Substitutions in a minibinder against a glycosyltransferase-like protein

The target is a glycosyltransferase subfamily 4-like N-terminal domain-containing protein.

Target sequence, possibly a single domain: MRRLTVVLLLPARHSGGVERSTLEIAAALVAAGHRALVVSAGGRLVQPLLDSGAEHLTLDIGRKSLLTLRHLPTLRRLFAEVGADIVHARSRLPAWLGLYAIRAMPAAQRPHWVTTVHGLNSPSRYSAVMTSGERVICVSNSVRDYVRRHYPTVPEATLQVIPRGVDVAQWKARCCCCRGGAPA

Starting minibinder, 72 residues: MESILEEFKNRVKEEIKKAKSAKDLIDFIIEAGDESLKKIEKKGGSDEAKDALFEIVFGLMAKIEGIVELYN

This is the structural model for those sequences.
């Protein structure tokens, strides 16, 4: 598998479990020879990320403010500049920003889009963004069943169950199966 | 909280009639939405109320983006 650039969009400030899983995923990507870039408001995760060989861009994309939408041009430029192969969002507001930034890119430059559904948010158009990935990671069978029930137009083939505390090789295989945009 | 959301919807509805560009409408939606969010927070509004506002905003943004692409 060729070297990939993976951008991870971290959710709102100080989500300890999400921070740790992001550190684990980023470190594993680097250990596998890939480039991992985490976008977040910063904080205590930054130094461990840098120590692992991952990169960080400080941008507060998880703040529940509509002014956060003004980060869209910055994200679009970032994805183009780093040559992002995969963008992975793990919460709703960062996911909306990532999705719109990708849509604003020329089709030939667009990274593959991956989302993870962690919990059972009330069904809504806002929450539906978490089912918009080319691959939709569900953290449990219960989450997958919930997505199938409430979002029946989502193709079952896009849903992948990867439990929290996951084997990173399994995450990489399921999220990176596109091999830098290779068609199936 | 519904009255705040309805006021926001009405403000956007009126702005659509007089907006001269998608950019102006987007800027208005962001600014008016942020004002409505602050009203919700000031009244001790729930996460559900804030999520409802975001749902309206992102629904509008999707429609505007499609319209711009159609007339480009």
């Amino acid at each position: 598998m060729r070297r990939l650039t993976v951008v991870l969009l971290l959710p709102a400030r100080h989500s300890g479990g999400v921070e740790r899983s992001t550190l684990e995923i980023a470190a594993a990507l680097v250990a596998a020879g890939h480039r991992a870039l985490v976008v977040s408001a910063g904080g205590r995760l930054v130094q461990p990320l840098l120590d692992s060989g991952a990169e960080h861009l400080t941008l507060d994309i998880g703040r529940k403010s509509l002014l956060t939408l003004r980060h869209l041009p910055t994200l679009r430029r970032l994805f183009a500049e780093v040559g992002a192969d995969i963008v992975h969002a793990r919460s709703r507001l960062p996911a909306w920003l990532g999705l719109y930034a990708i849509r604003a890119m020329p089709a030939a430059q667009r990274p593959h889009w991956v989302t993870t559904v962690h919990g059972l948010n009330s069904p809504s158009r806002y929450s539906a963004v978490m089912t918009s990935g080319e691959r939709v990671i569900c953290v449990s069978n219960s989450v997958r069943d919930y997505v199938r029930r409430h979002y029946p137009t989502v193709p079952e083939a896009t849903l992948q169950v990867i439990p929290r505390g996951v084997d990173v090789a399994q995450w990489k295989a399921r999220c990176c199966c596109c091999r830098g945009g290779a068609p199936a | 909280m519904e009255s705040i959301l309805e006021e926001f919807k009405n403000r956007v509805k009126e702005e659509i009639k007089k907006a001269k560009s998608a950019k102006d409408l987007i800027d208005f939606i962001i600014e008016a939405g942020d004002e409505s969010l602050k009203k919700i927070e000031k009244k001790g509004g729930s996460d559900e109320a804030k999520d409802a506002l975001f749902e309206i905003v992102f629904g509008l943004m999707a429609k505007i983006e499609g319209i711009v692409e159609l007339y480009n």

All structures and binding effects here are model predictions, and experiments might show something different.

1. The substitution F54V, in helix 3 of the binder, gives a design that ranks far worse than the start. The F54 ring lies against target L66 and Y126, whereas with valine the model cannot place the binder reliably. A short, branched side chain probably cannot span the gap between these two hydrophobic partners. The starting design is kept.

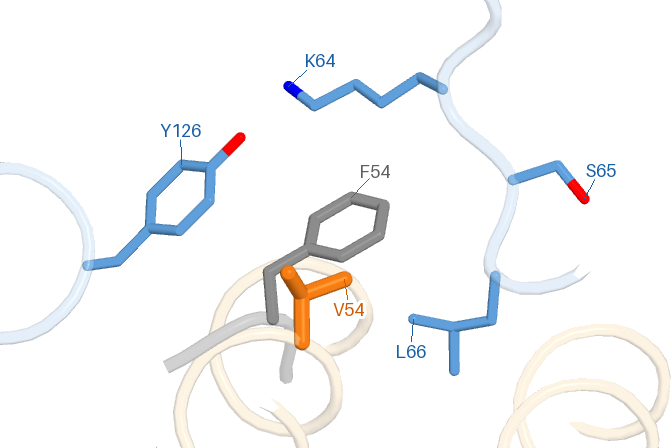
Binder substitution F54V beside target K64, S65, L66 and Y126, with the old side chain in gray, the new one in orange and target residues in blue. Each close-up shows one of several predicted models, with close polar atoms joined by dashes; the discussion ignores those that don't recur across predictions.

2. With E55S in helix 3, the modelled interface improves. The binder's glutamate rests against target R125 and hydrogen bonds to its backbone, while serine bonds to the backbone of the neighbouring Y126. Farther away, binder Y71 gains contact with target P73. A compact polar group may fit this stretch of main chain better than a long, charged one. This becomes the best design so far.

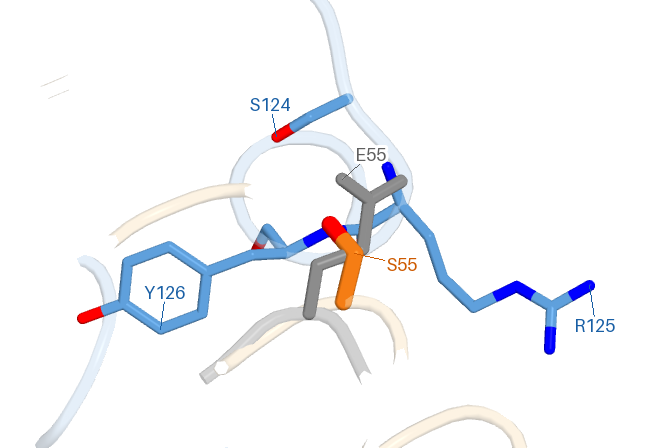
Binder substitution E55S beside target S124, R125 and Y126.

3. The design combining D34L, M61S, A62L and E69Q is far less likely to bind, by the model. Beforehand, binder D34 hydrogen bonds to target S65 and lies against L67, M61 meets target L69, A62 grazes target Y100, and E69 has no lasting partner. Afterwards the binding geometry is too uncertain to read. Leucine cannot make the aspartate's side-chain hydrogen bond and serine offers less hydrophobic surface than methionine, but the loss cannot be assigned to any one substitution. None is kept.

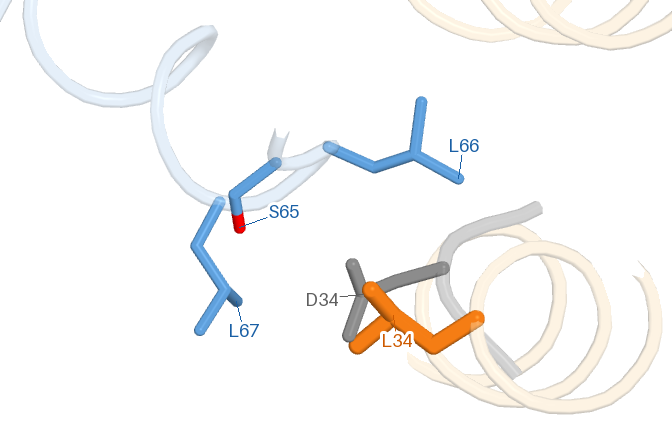
Binder substitution D34L beside target S65, L66 and L67.

4. L70A, in helix 4, leaves the ranking essentially unchanged. Neither leucine nor alanine holds a steady contact with the target in this design, so shortening the side chain appears to take nothing from the interface. The binder retains L70.

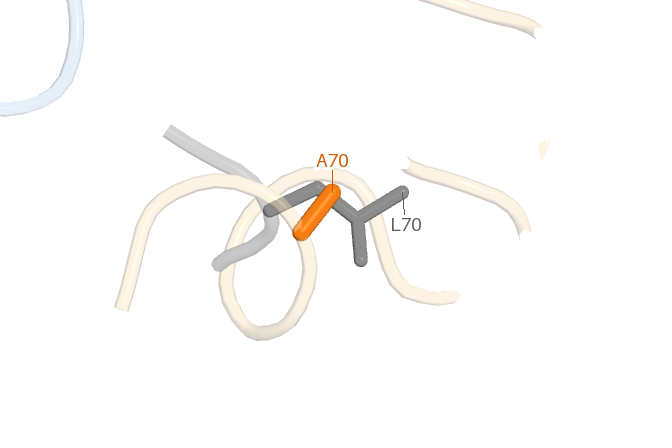
Binder substitution L70A, with no target residue near enough to be drawn.

5. When E7D, D27N, D34E and Y71A are made together, the modelled interaction gets stronger. In helix 2, binder E34 preserves the hydrogen bond to target S65 and the contact with L67, and it also rests against S65 and bonds to the backbone of L66. Binder I30 now reaches target L66 too. Position 7 stays out of the interface, position 27 still only brushes target R70, and position 71 gives up its contact with target P73. Glutamate's extra reach is a plausible source of the gain, although it is not tested alone. All four substitutions are carried forward.

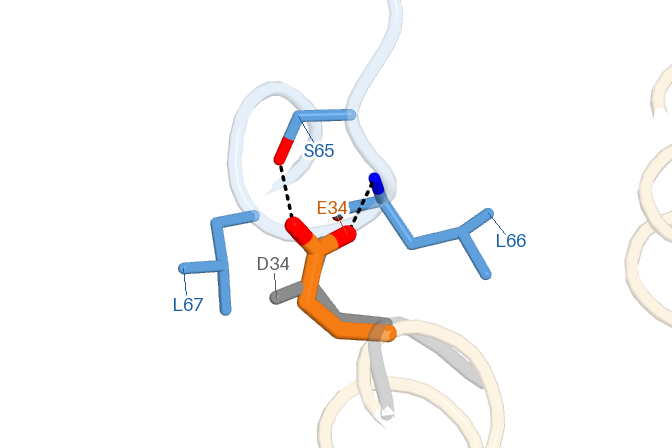
Binder substitution D34E beside target S65, L66 and L67.

6. The M61L design, altered in helix 3, ranks about level with the best design so far. The methionine only skims target L69 and Y100, and leucine skims L69 alone. A salt bridge between binder D51 and target K64 also disappears, at no evident cost. Position 61 seems peripheral enough to accept either hydrophobic residue, and M61 stays.

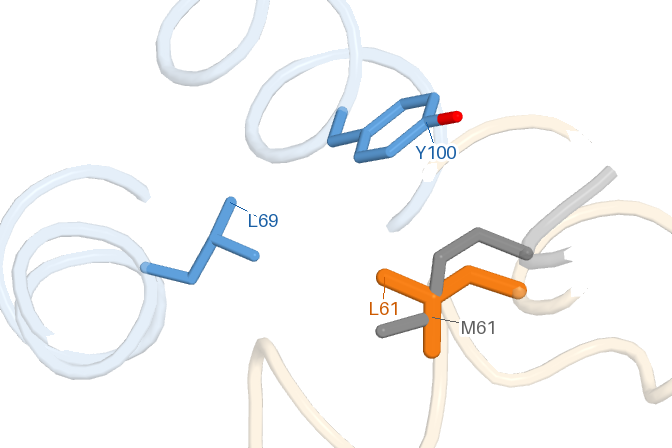
Binder substitution M61L beside target L69 and Y100.

7. With G33A in helix 2, the modelled interface deteriorates. The added methyl group turns a glancing contact with target L66 into real packing. However, binder D51 loses its salt bridge to target K64, and binder F54 and F58 lose contact with target S65 and L93, respectively. The methyl group may act as a wedge that disturbs the seating of helix 3, so that a local gain costs more elsewhere. G33 is retained.

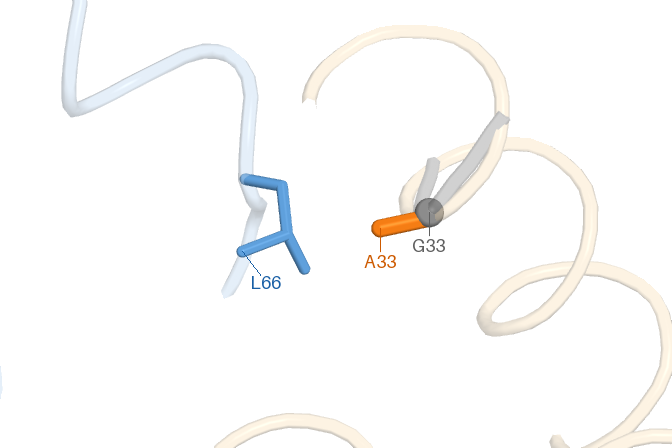
Binder substitution G33A beside target L66.

8. Together, I30L, L53F, M61K and E65L make the design rank far worse. Binder I30 had been nestled against target L66, L67 and L69, while L53 lightly met target L66, M61 lightly met target L69 and Y100, and E65 had no stable contact. The new design has no dependable placement on the target. Altered branching at 30, extra bulk at 53 or a charge near hydrophobic residues at 61 could each contribute. The set is discarded.

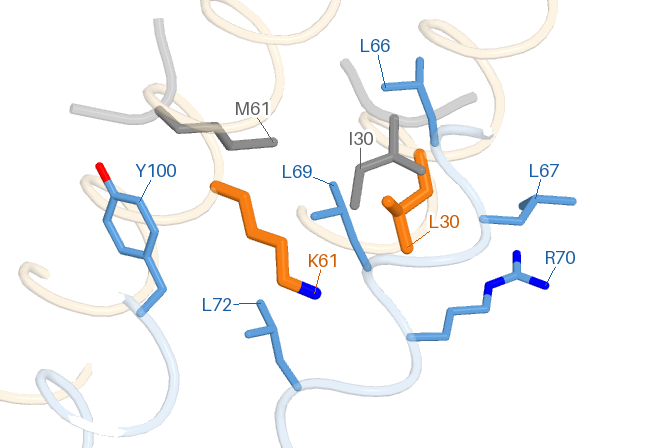
Binder substitutions I30L and M61K among target L66, L67, L69, R70, L72 and Y100.

9. S55N, in helix 3, makes the design more likely to bind, by the model. Serine bonds to the backbone of target Y126, whereas asparagine bonds to the backbones of both R125 and Y126. Its amide can donate and accept hydrogen bonds, and it apparently has the length to combine what glutamate and serine each did separately. Binder D51 loses contact with target Y126, but in helix 4, V68 gains target R103 and A71 gains target L72 and R76. This is now the best design so far.

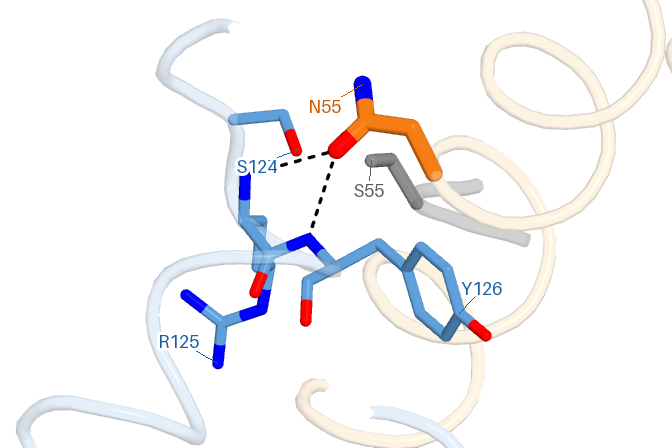
Binder substitution S55N beside target S124, R125 and Y126.

10. With E34I, F54Y, F58L and A62V, the modelled interaction gets much weaker. No reliable complex emerges, so only the old contacts offer clues. Isoleucine cannot reproduce the hydrogen bonds of the binder's E34 side chain. Tyrosine adds a hydroxyl to a ring already surrounded by target S65, L66, L93 and Y126. Leucine replaces the F58 ring, which meets target L69, L93, W96, Y100 and Y126, and valine adds bulk near target Y100 and R125. These effects cannot be separated, and none of the substitutions is adopted.

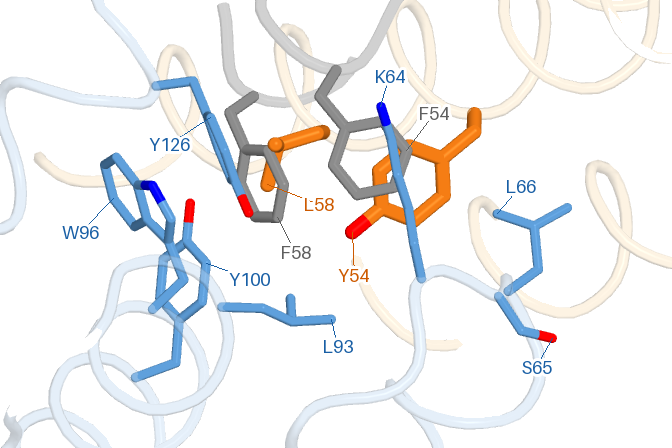
Binder substitutions F58L and F54Y among target K64, S65, L66, L93, W96, Y100 and Y126.

11. The design carrying G66A, in the binder loop before helix 4, ranks worse. Neither residue has a steady target contact, so the effect seems indirect. Binder E65 gains a salt bridge to target R103, but I67 leaves target Y100 and V68 leaves target R103 and A104. Glycine permits backbone angles that alanine disfavors, and the loop may need them to lay helix 4 against the target. G66 remains.

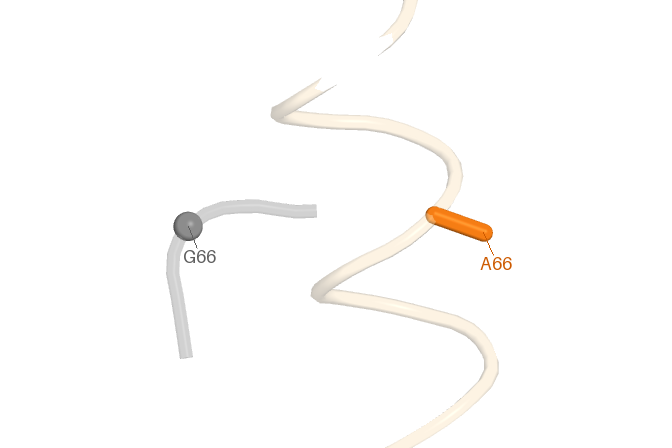
Binder substitution G66A, with the old binder laid onto the new pose and no target residue near enough to be drawn.

12. E31D, in helix 2, makes no appreciable difference to the modelled interaction. Both acids form a salt bridge with target R70, whose long, flexible side chain can presumably accommodate the shorter partner. Charge appears to matter more than length here. The binder keeps E31.

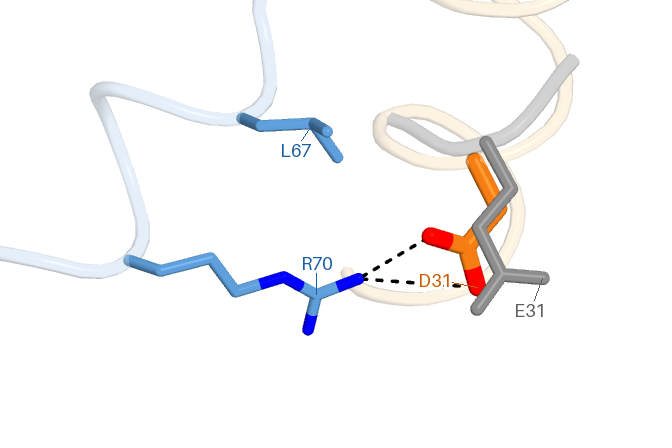
Binder substitution E31D beside target L67 and R70.

13. Combining E34D, F54M, V57Y and F58L makes the modelled interface deteriorate sharply. The binder's position becomes too uncertain to assign new contacts. Both phenylalanine rings that met target L93 and Y126 are gone, and a bulky tyrosine replaces the valine that sat against target L66. Aspartate at 34 was compatible with the starting complex, which casts more suspicion on the helix 3 substitutions without singling one out. The best design so far is unchanged.

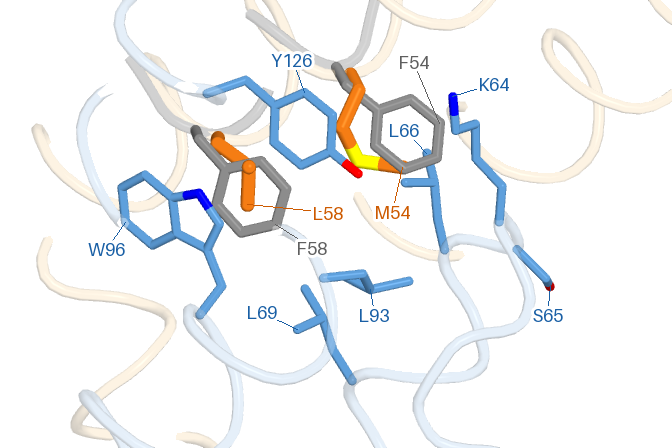
Binder substitutions F58L and F54M among target K64, S65, L66, L69, L93, W96 and Y126.

14. L70A is made again, now on the N55 design, and the modelled interaction gets weaker. Here binder L70 lies against target L72, a contact that alanine does not maintain. Binder I67 also parts from target Y100, and V68 from target R103 and A104, although N55 gains contact with target S124. The contrast with design 4 suggests that the same substitution becomes costly once the leucine helps to hold helix 4 on the target. L70 is kept.

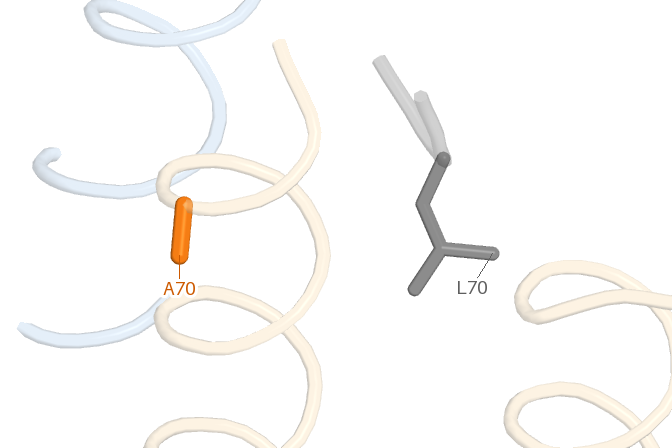
Binder substitution L70A, with the old binder superimposed on the new pose and no target residue close enough to show.

15. A71Y restores the starting residue in helix 4, and the design is less likely to bind, by the model. Alanine sits against target L72 and R76, and its backbone hydrogen bonds to R76. Tyrosine touches L72 and P73 but loses R76, and binder L70 comes away from target L72. The small side chain probably lets the helix approach closely enough for its backbone to take part. A71 stays.

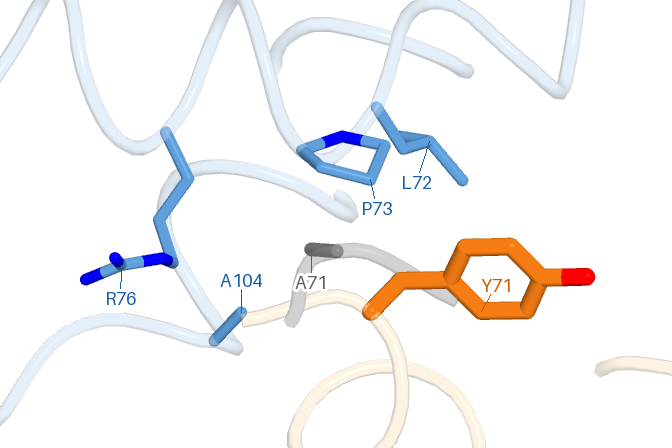
Binder substitution A71Y beside target L72, P73, R76 and A104.

16. With A71W at the same position, the design ranks worse. Tryptophan retains only target L72, giving up both the packing and the hydrogen bond with R76, and binder L70 again loses its contact. Two large aromatic residues producing the same pattern supports the inference that space here is limited. Alanine is retained.

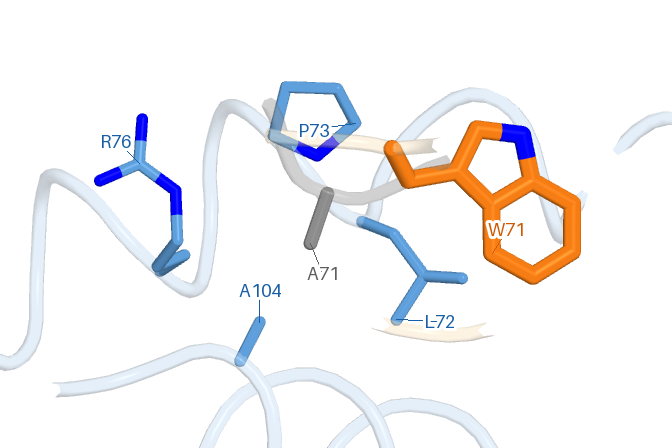
Binder substitution A71W beside target L72, P73, R76 and A104.

17. The substitutions E31Q, N55Y, F58L and L70Q together make the modelled interaction far weaker. Binder Q31 loses the salt bridge to target R70, and Q70 loses target L72. Binder Y55 lies against target W96, R125 and Y126 but keeps a backbone hydrogen bond only to Y126, while L58 no longer reaches target L93 or Y126. The whole binder shifts: its N27 and I30 engage target R70 and its F54 meets target L69, but I30 leaves target L66 and L69, and E34 loses its bond to target S65. Every design containing F58L fares badly, although that substitution is never made alone. This set is also dropped.

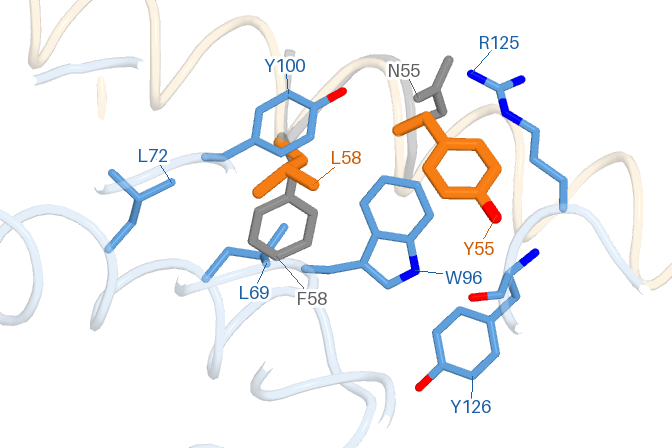
Binder substitutions F58L and N55Y among target L69, L72, W96, Y100, R125 and Y126, with the old binder laid onto the new pose.

The best design overall is design 9, which differs from the start by E7D, D27N, D34E, E55N and Y71A. It ranks far better than the starting design, and its interface is predicted with confidence.

Final sequence: MESILEDFKNRVKEEIKKAKSAKDLINFIIEAGEESLKKIEKKGGSDEAKDALFNIVFGLMAKIEGIVELAN

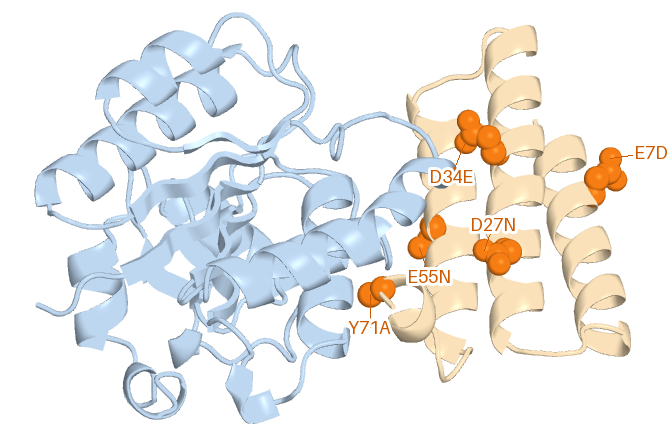
The whole final complex, with the target in pale blue, the binder in pale orange and the side chains that differ from the start as orange spheres.

For this target, the predictions favor a hydrophobic centre built on binder F54 and F58, which between them cover target L66, L69, L93, W96, Y100 and Y126, with binder I30 and V57 alongside. The case for a large side chain at 54 rests on a single substitution, while the case for the ring at 58 comes only from combined ones.

Around that centre, the model favors polar groups of suitable reach: asparagine at 55 for the backbone of target R125 and Y126, and probably glutamate at 34 for target S65 and the L66 backbone. Either acid at 31 pairs with target R70, and binder D51 pairs with target R92. Helix 4 does best with I67, V68 and L70 as hydrophobic contacts and a small alanine at 71 against target L72 and R76.

The predictions argue against shrinking binder F54 to valine, trimming L70 once it is engaged, or placing a large aromatic residue at 71. They also favor keeping glycine at 33 and 66, where even an added methyl group costs contacts elsewhere in the modelled interface.